# Fitting a minibinder to ribosomal protein uL29

A lone threonine sits among the lysines, arginines and small hydrophobic patches of a helical site on large ribosomal subunit protein uL29, from Candidatus Jorgensenbacteria. Our 86-residue minibinder meets this site with its first and third helices.

The target sequence, which may be one domain of the protein: MKKKDLHAYREKPIPEIEKEIRESRARLEVLTFDLAGGKVKNIREVRAVKKTIAQLLTLRQARGGGGEQH

The starting binder: SKSFEELDEEYWDIADDLWDYLDDAEEKGEKPDEEKVISLLEMGIDLQKELKEKMPPTEDDIWAFELISSNLEDVKEEIKKVFANQ

Predicted complex (target, then binder):
């Protein structure tokens, strides 16, 4: 997602971030299936969804949504 | 030093530049400049190496690293295809 949109998620409740991660994972699964059958149409979206998930995961972890740190 | 989250953002900036360049060249039917492609690829590889070195042992950061690594492998495959068709 664009940097402006990503940075707005820093202020959203954690359940909203988790919902977006869950929906993006489901979207990636659908796209991965479609790519096997007609890959050129969806390849840019596959990349964008992977990016979105990765960005939201590190953002959620930075806000304390993950495991222990020392 | 940069945080894991900051390195994540930097990787995606470089990956976007590389993918956009490759996609634009393909749309125009032009061969991309090999030196530019290799330069951007090397920056992405260096960022992946830094990410691995700094990766916290959390599920979120491990998974983010796996997505980054998957994207990097995808672009490596595309580069092989682009320069194999001479």
């Amino acid at each position: 997602m664009k940097k402006k949109d990503l940075h707005a998620y820093r202020e959203k409740p954690i359940p909203e971030i988790e919902k977006e991660i869950r929906e993006s994972r489901a979207r990636l699964e659908v796209l991965t299936f479609d790519l096997a059958g007609g890959k050129v149409k969806n390849i840019r979206e596959v990349r964008a969804v992977k990016k979105t998930i990765a960005q939201l995961l590190t953002l959620r972890q930075a806000r304390g949504g993950g495991g222990e740190q020392h | 030093s940069k945080s894991f989250e900051e390195l994540d953002e930097e990787y995606w900036d470089i990956a976007d530049d590389l993918w956009d360049y490759l996609d634009d060249a393909e749309e125009k039917g032009e061969k991309p400049d090999e030196e530019k492609v290799i330069s951007l690829l090397e920056m992405g590889i260096d960022l992946q190496k830094e990410l691995k070195e700094k990766m916290p042992p959390t599920e979120d950061d491990i998974w983010a690293f796996e997505l980054i690594s998957s994207n990097l492998e995808d672009v490596k495959e595309e580069i092989k295809k682009v320069f194999a068709n001479q």

Every structure here is computed rather than measured, as is every gain, loss or tie. Each design makes replacements in the parent sequence, the best binder so far, and is compared with it.

## E5T and D61N

Q: Binder E5, in helix 1, forms a salt bridge with target R10 and packs against T58 (that lone threonine), L59 and A62. Binder D61, in helix 3, touches target Q61. What follows from E to T at position 5 and D to N at position 61?

A: The pair is expected to reduce affinity. T5 contacts only target T58, including a backbone hydrogen bond, while N61 grazes T58 and Q61. The lost salt bridge may matter, but either replacement could be responsible.

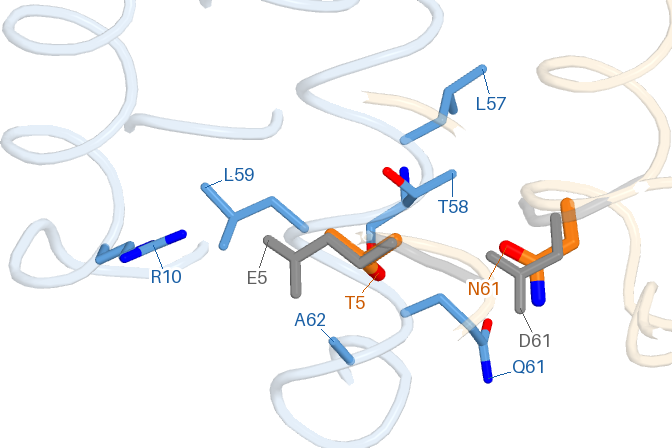
E5T and D61N near target R10, T58 and Q61, with old side chains gray, new ones orange and target residues blue. Here and below, any dashes link polar atoms that lie close in one sampled model; the text follows the consensus of the predictions, so the two can differ.

## D61E

Q: Can the contact with target Q61 accommodate a longer acid, D to E at position 61?

A: This design is inferior by the score. E61 still touches Q61, but binder E9 and A64 lose packing on target L6 and L57, respectively, suggesting a subtle shift in fit.

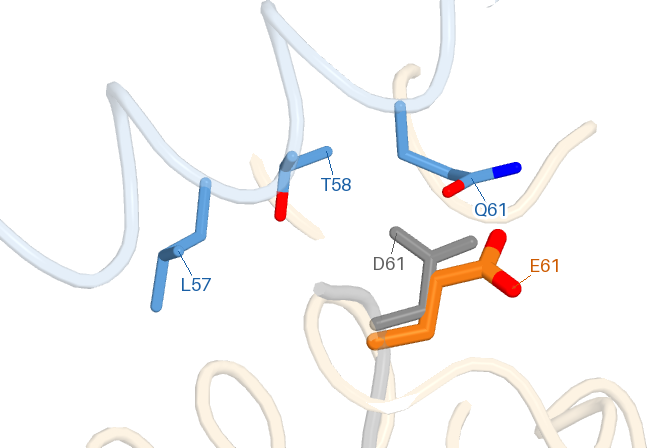
D61E beside target L57, T58 and Q61.

## E5I

Q: Binder E5 supplies both charge and packing. What about E to I at position 5?

A: Predicted affinity falls. I5 preserves packing on target T58, L59 and A62 but cannot pair with R10, and binder E9 loses its hydrogen bond to target H7. Packing alone seems insufficient.

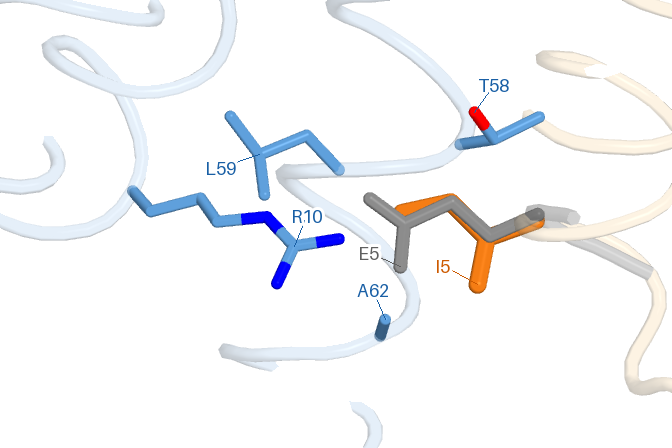
E5I with target R10, T58, L59 and A62.

## D13E and A64M

Q: Binder D13 pairs with target K3, and A64 rests on target A54 and L57. How do D to E at position 13 and A to M at position 64 fare?

A: They are inferior by the score. E13 has no steady contact, and M64 lies against target L57 and T58. Binder F4 and D8 lose their packing on that threonine, so methionine may crowd them, though its effect is not isolated.

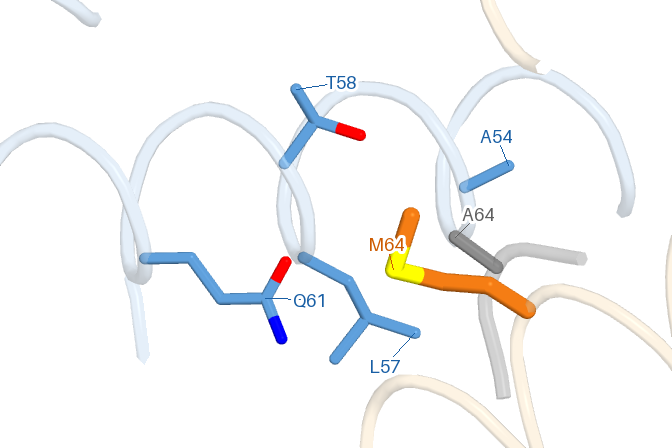
A64M among target A54, L57, T58 and Q61.

## D23S and L67E

Q: Binder D23 bridges target R44 and R47, while L67 packs against target K50, I53 and A54. What happens with D to S at position 23 and L to E at position 67?

A: Affinity is expected to drop sharply, and no reliable binding arrangement emerges. Removing salt bridges and putting a charge on a hydrophobic patch are both plausible causes.

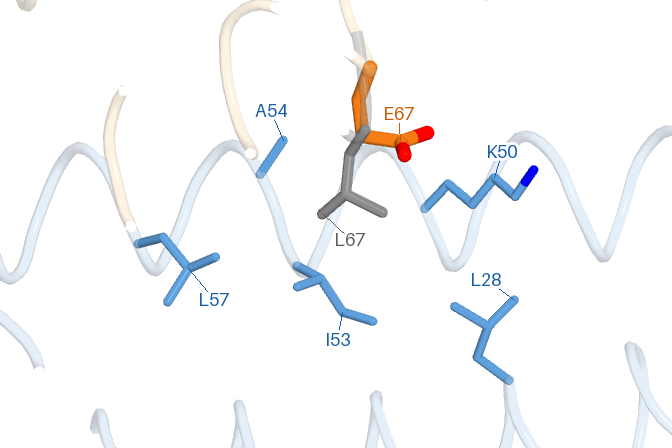
L67E near target K50, I53 and A54.

## L67N

Q: Does that same patch accept a neutral, polar residue, L to N at position 67?

A: The design is far inferior by the score. N67 touches target K50 and A54 but misses I53, and binder W12 loses contact with K50 and A54. Asparagine probably covers this nonpolar surface poorly.

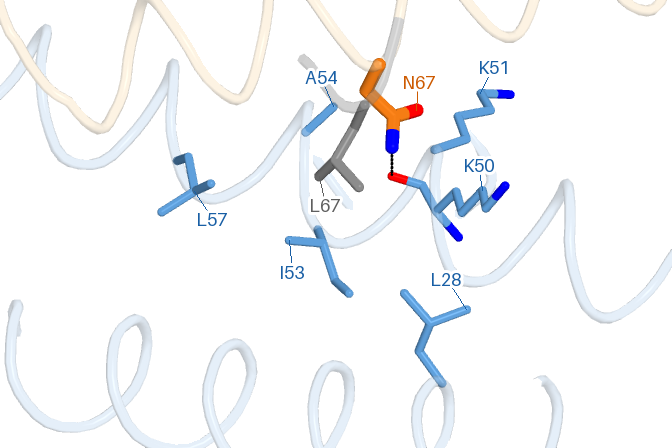
L67N facing target K50, I53 and A54.

## D16K

Q: Binder D16 packs against target K51 and forms a salt bridge with it. What does reversing the charge, D to K at position 16, do?

A: Predicted affinity is essentially unchanged, and the parent sequence stays. K16 only brushes K51, while binder W12 gains contact with target Q55. This salt bridge appears dispensable.

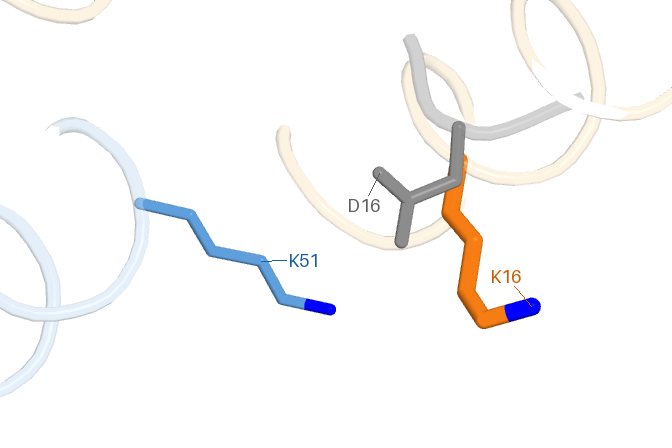
D16K beside target K51.

## D16E and W19R

Q: Next to the D16 pairing with target K51, binder W19 lies against target R47. What comes of D to E at position 16 and W to R at position 19?

A: Together they are expected to reduce affinity. E16 keeps the salt bridge, but R19 brings positive charge close to R47. Repulsion is a likely contributor, though it is not tested separately.

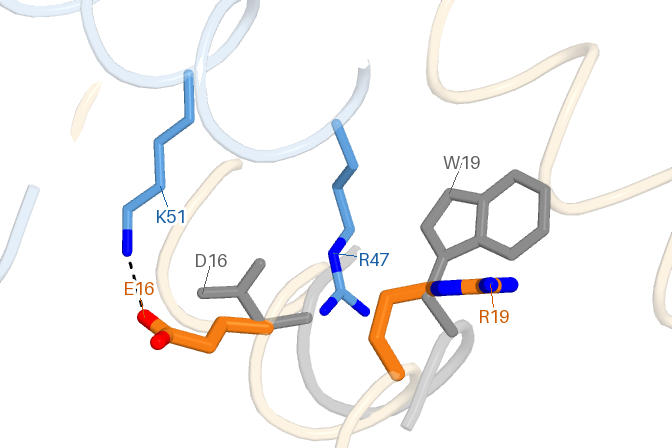
W19R and D16E opposite target R47 and K51.

## L67F

Q: Binder L67 covers target K50, I53 and A54. How does a larger hydrophobe, L to F at position 67, compare?

A: It is inferior by the score. F67 keeps those contacts and adds target L57, but binder E9, W12 and D16 each lose some packing. The ring may be too bulky for both helices to settle.

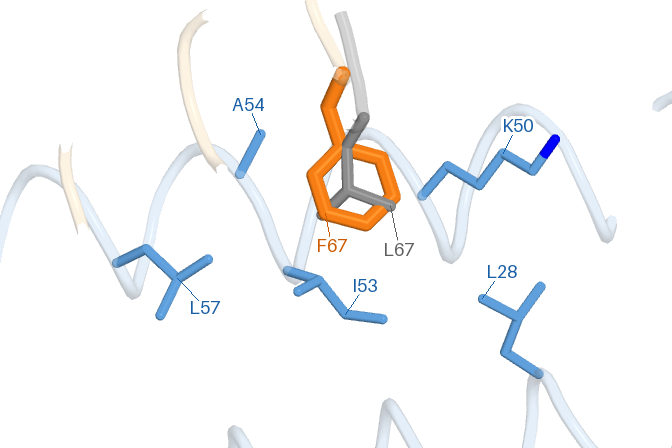
F67 of the L67F design against target K50, I53, A54 and L57.

## E35D and Q48H

Q: Binder E35 and Q48, in helix 2, have no steady target contacts. What is the effect of E to D at position 35 and Q to H at position 48?

A: The pair is expected to enhance affinity, and this design becomes the parent sequence. Neither new residue engages the target, so contacts do not explain the gain.

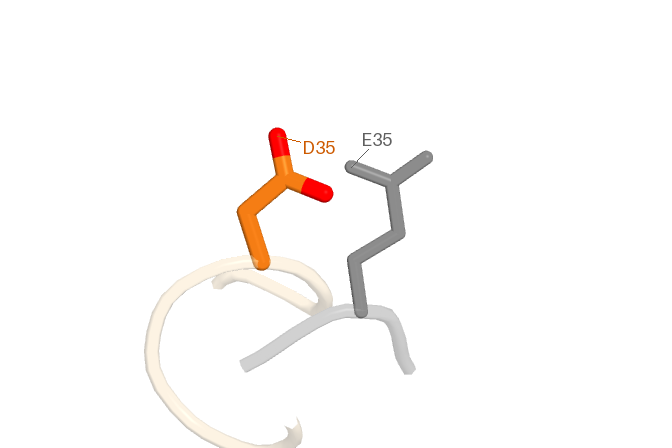
E35D, with no target residue close enough to draw.

## D8N

Q: Binder D8 packs against target T58 and hydrogen-bonds to it. How does D to N at position 8 fare?

A: Predicted affinity declines. N8 retains the packing without the hydrogen bond, perhaps because an amide is a weaker acceptor than a carboxylate.

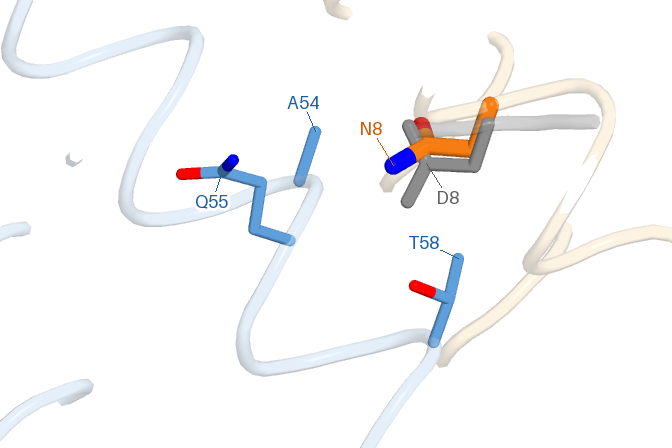
D8N near target A54, Q55 and T58.

## D13E and A64R

Q: Binder D13 pairs with target K3, and A64 now touches only target A54. What about D to E at position 13 with A to R at position 64?

A: A large reduction in affinity is expected. E13 loses K3, while R64 packs on target L57 and T58 and hydrogen-bonds to T58 and Q61. As with methionine, binder F4 loses target T58 and binder E5 loses its salt bridge, hinting at crowding.

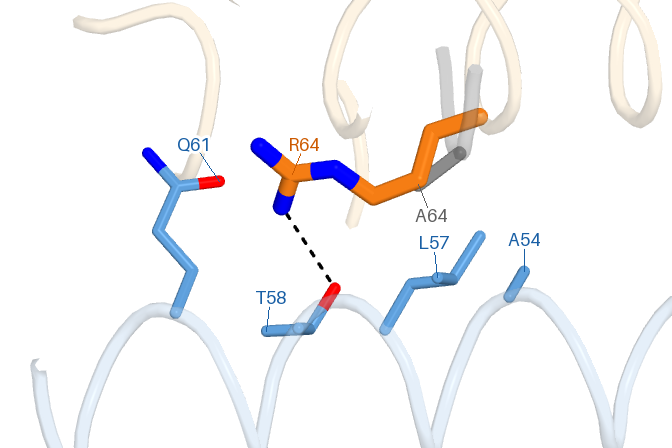
A64R among target A54, L57, T58 and Q61.

## E9I and A64R

Q: Binder E9 hydrogen-bonds to target H7 and pairs with R10. What if E to I at position 9 accompanies A to R at position 64, opposite target A54?

A: The result is far inferior by the score. I9 makes no lasting contact, and R64 reaches target L57 and T58. The same binder F4 and E5 contacts vanish, again suggesting crowding, although position 64 is never changed alone.

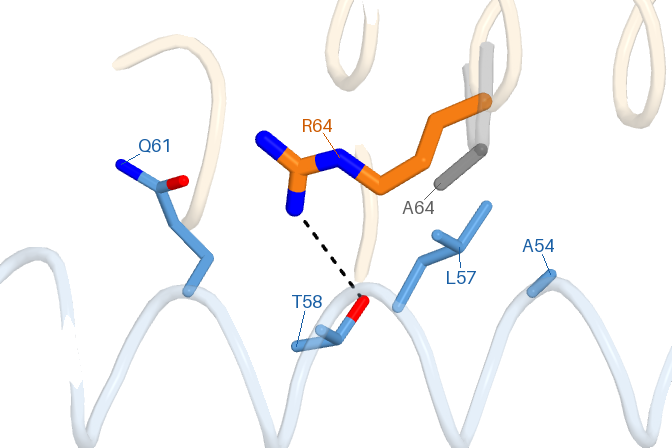
A64R near target A54, L57, T58 and Q61.

## E59P

Q: Binder E59, at the start of helix 3, has no steady target contact. Does E to P at position 59 matter?

A: The two designs are about level by the score, so the parent sequence is kept. P59 also stays off the target, and proline is often tolerated in a helix's first turn.

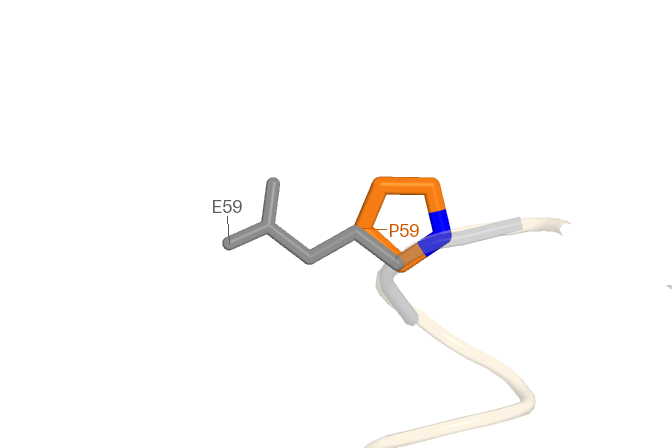
E59P, with no target residue near enough to show.

## D13E

Q: Binder D13 pairs with target K3. What does D to E at position 13 do alone?

A: It is expected to reduce affinity greatly. E13 keeps the salt bridge this time, so contacts leave the drop unexplained. The replacement could also account for some of the loss in both earlier designs containing it.

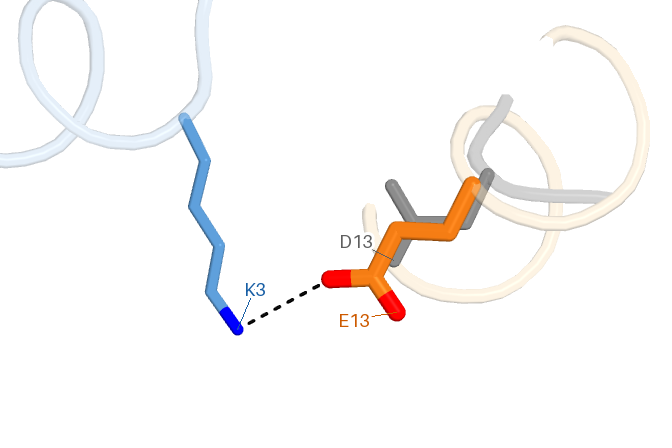
D13E beside target K3.

## E5A

Q: Binder E5 reaches target R10, T58, L59 and A62. How does trimming it, E to A at position 5, play out?

A: Predicted affinity falls steeply. A5 touches only target T58. Taken with threonine and isoleucine, this suggests that the position needs both charge and reach.

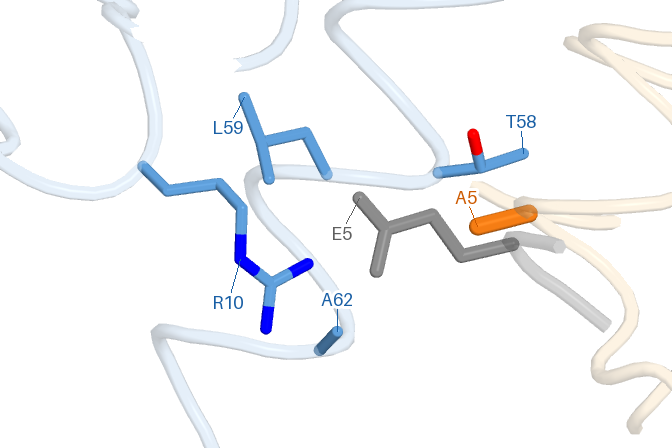
E5A with target R10, T58, L59 and A62.

## W63E

Q: Binder W63, in helix 3, packs against target R25 and L57. What follows from W to E at position 63?

A: This design is superior by the score and becomes the parent sequence. E63 forms a salt bridge with R25 while still touching L57. Charge pairing apparently suits this arginine better than an aromatic ring does.

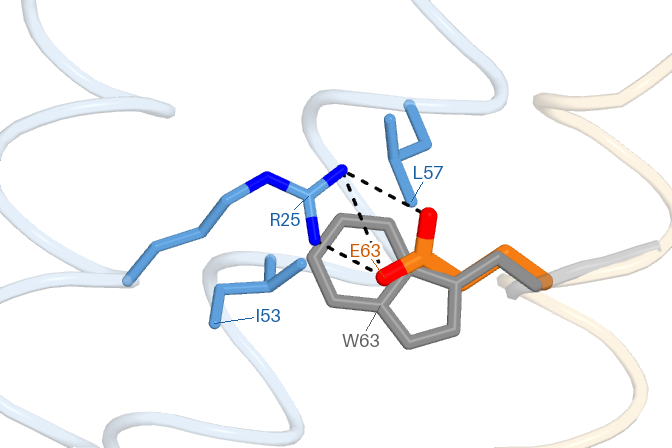
W63E near target R25, I53 and L57.

## W12V

Q: Binder W12 spans target K51, A54 and Q55. What happens with W to V at position 12?

A: Affinity is expected to suffer a large reduction. V12 touches K51 and Q55 but not A54, and binder E9 loses its hydrogen bond to target H7. Despite new contacts elsewhere, valine seems too small to replace the broad ring.

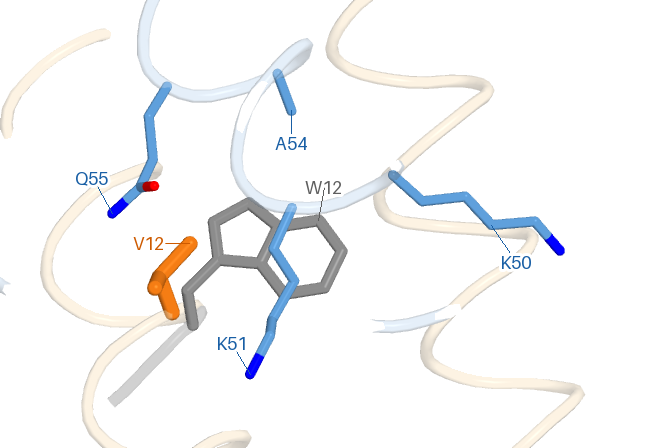
W12V facing target K50, K51, A54 and Q55.

## What this target wants

The best design carries E35D, Q48H and W63E. It is far superior to the start by the score, and its interface is predicted with confidence.

The final sequence: SKSFEELDEEYWDIADDLWDYLDDAEEKGEKPDEDKVISLLEMGIDLHKELKEKMPPTEDDIEAFELISSNLEDVKEEIKKVFANQ

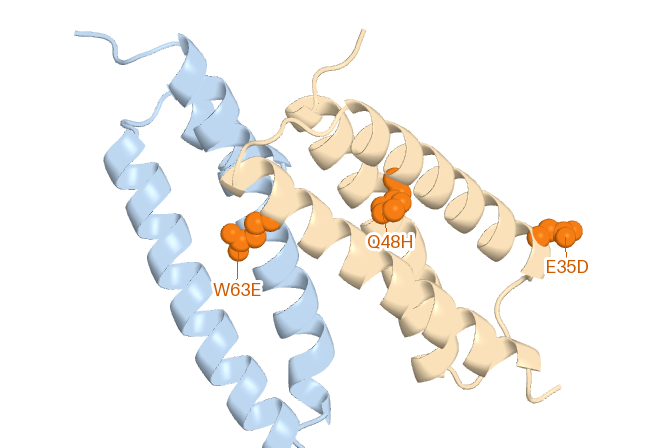
The final complex, with the target pale blue, the binder pale orange and side chains that differ from the start as orange spheres.

The predictions favor acids aimed at the target's basic residues: binder E5 at R10, D13 at K3 and E63 at R25. They also favor binder D8 as a hydrogen-bond partner for target T58, and aspartate over glutamate at binder positions 13 and 61. Binder E9, W19, D23 and A64 look worth keeping, though each changes only alongside another replacement.

Around target A54, they favor carefully sized hydrophobes: a broad W12, a medium L67 and probably a small A64. Binder positions 16 and 59 appear more forgiving.

The modelled results argue against removing the charge at binder position 5, shrinking position 12, or making position 67 polar or bulkier. More tentatively, they discourage long side chains at position 64 and positive charge facing target R47.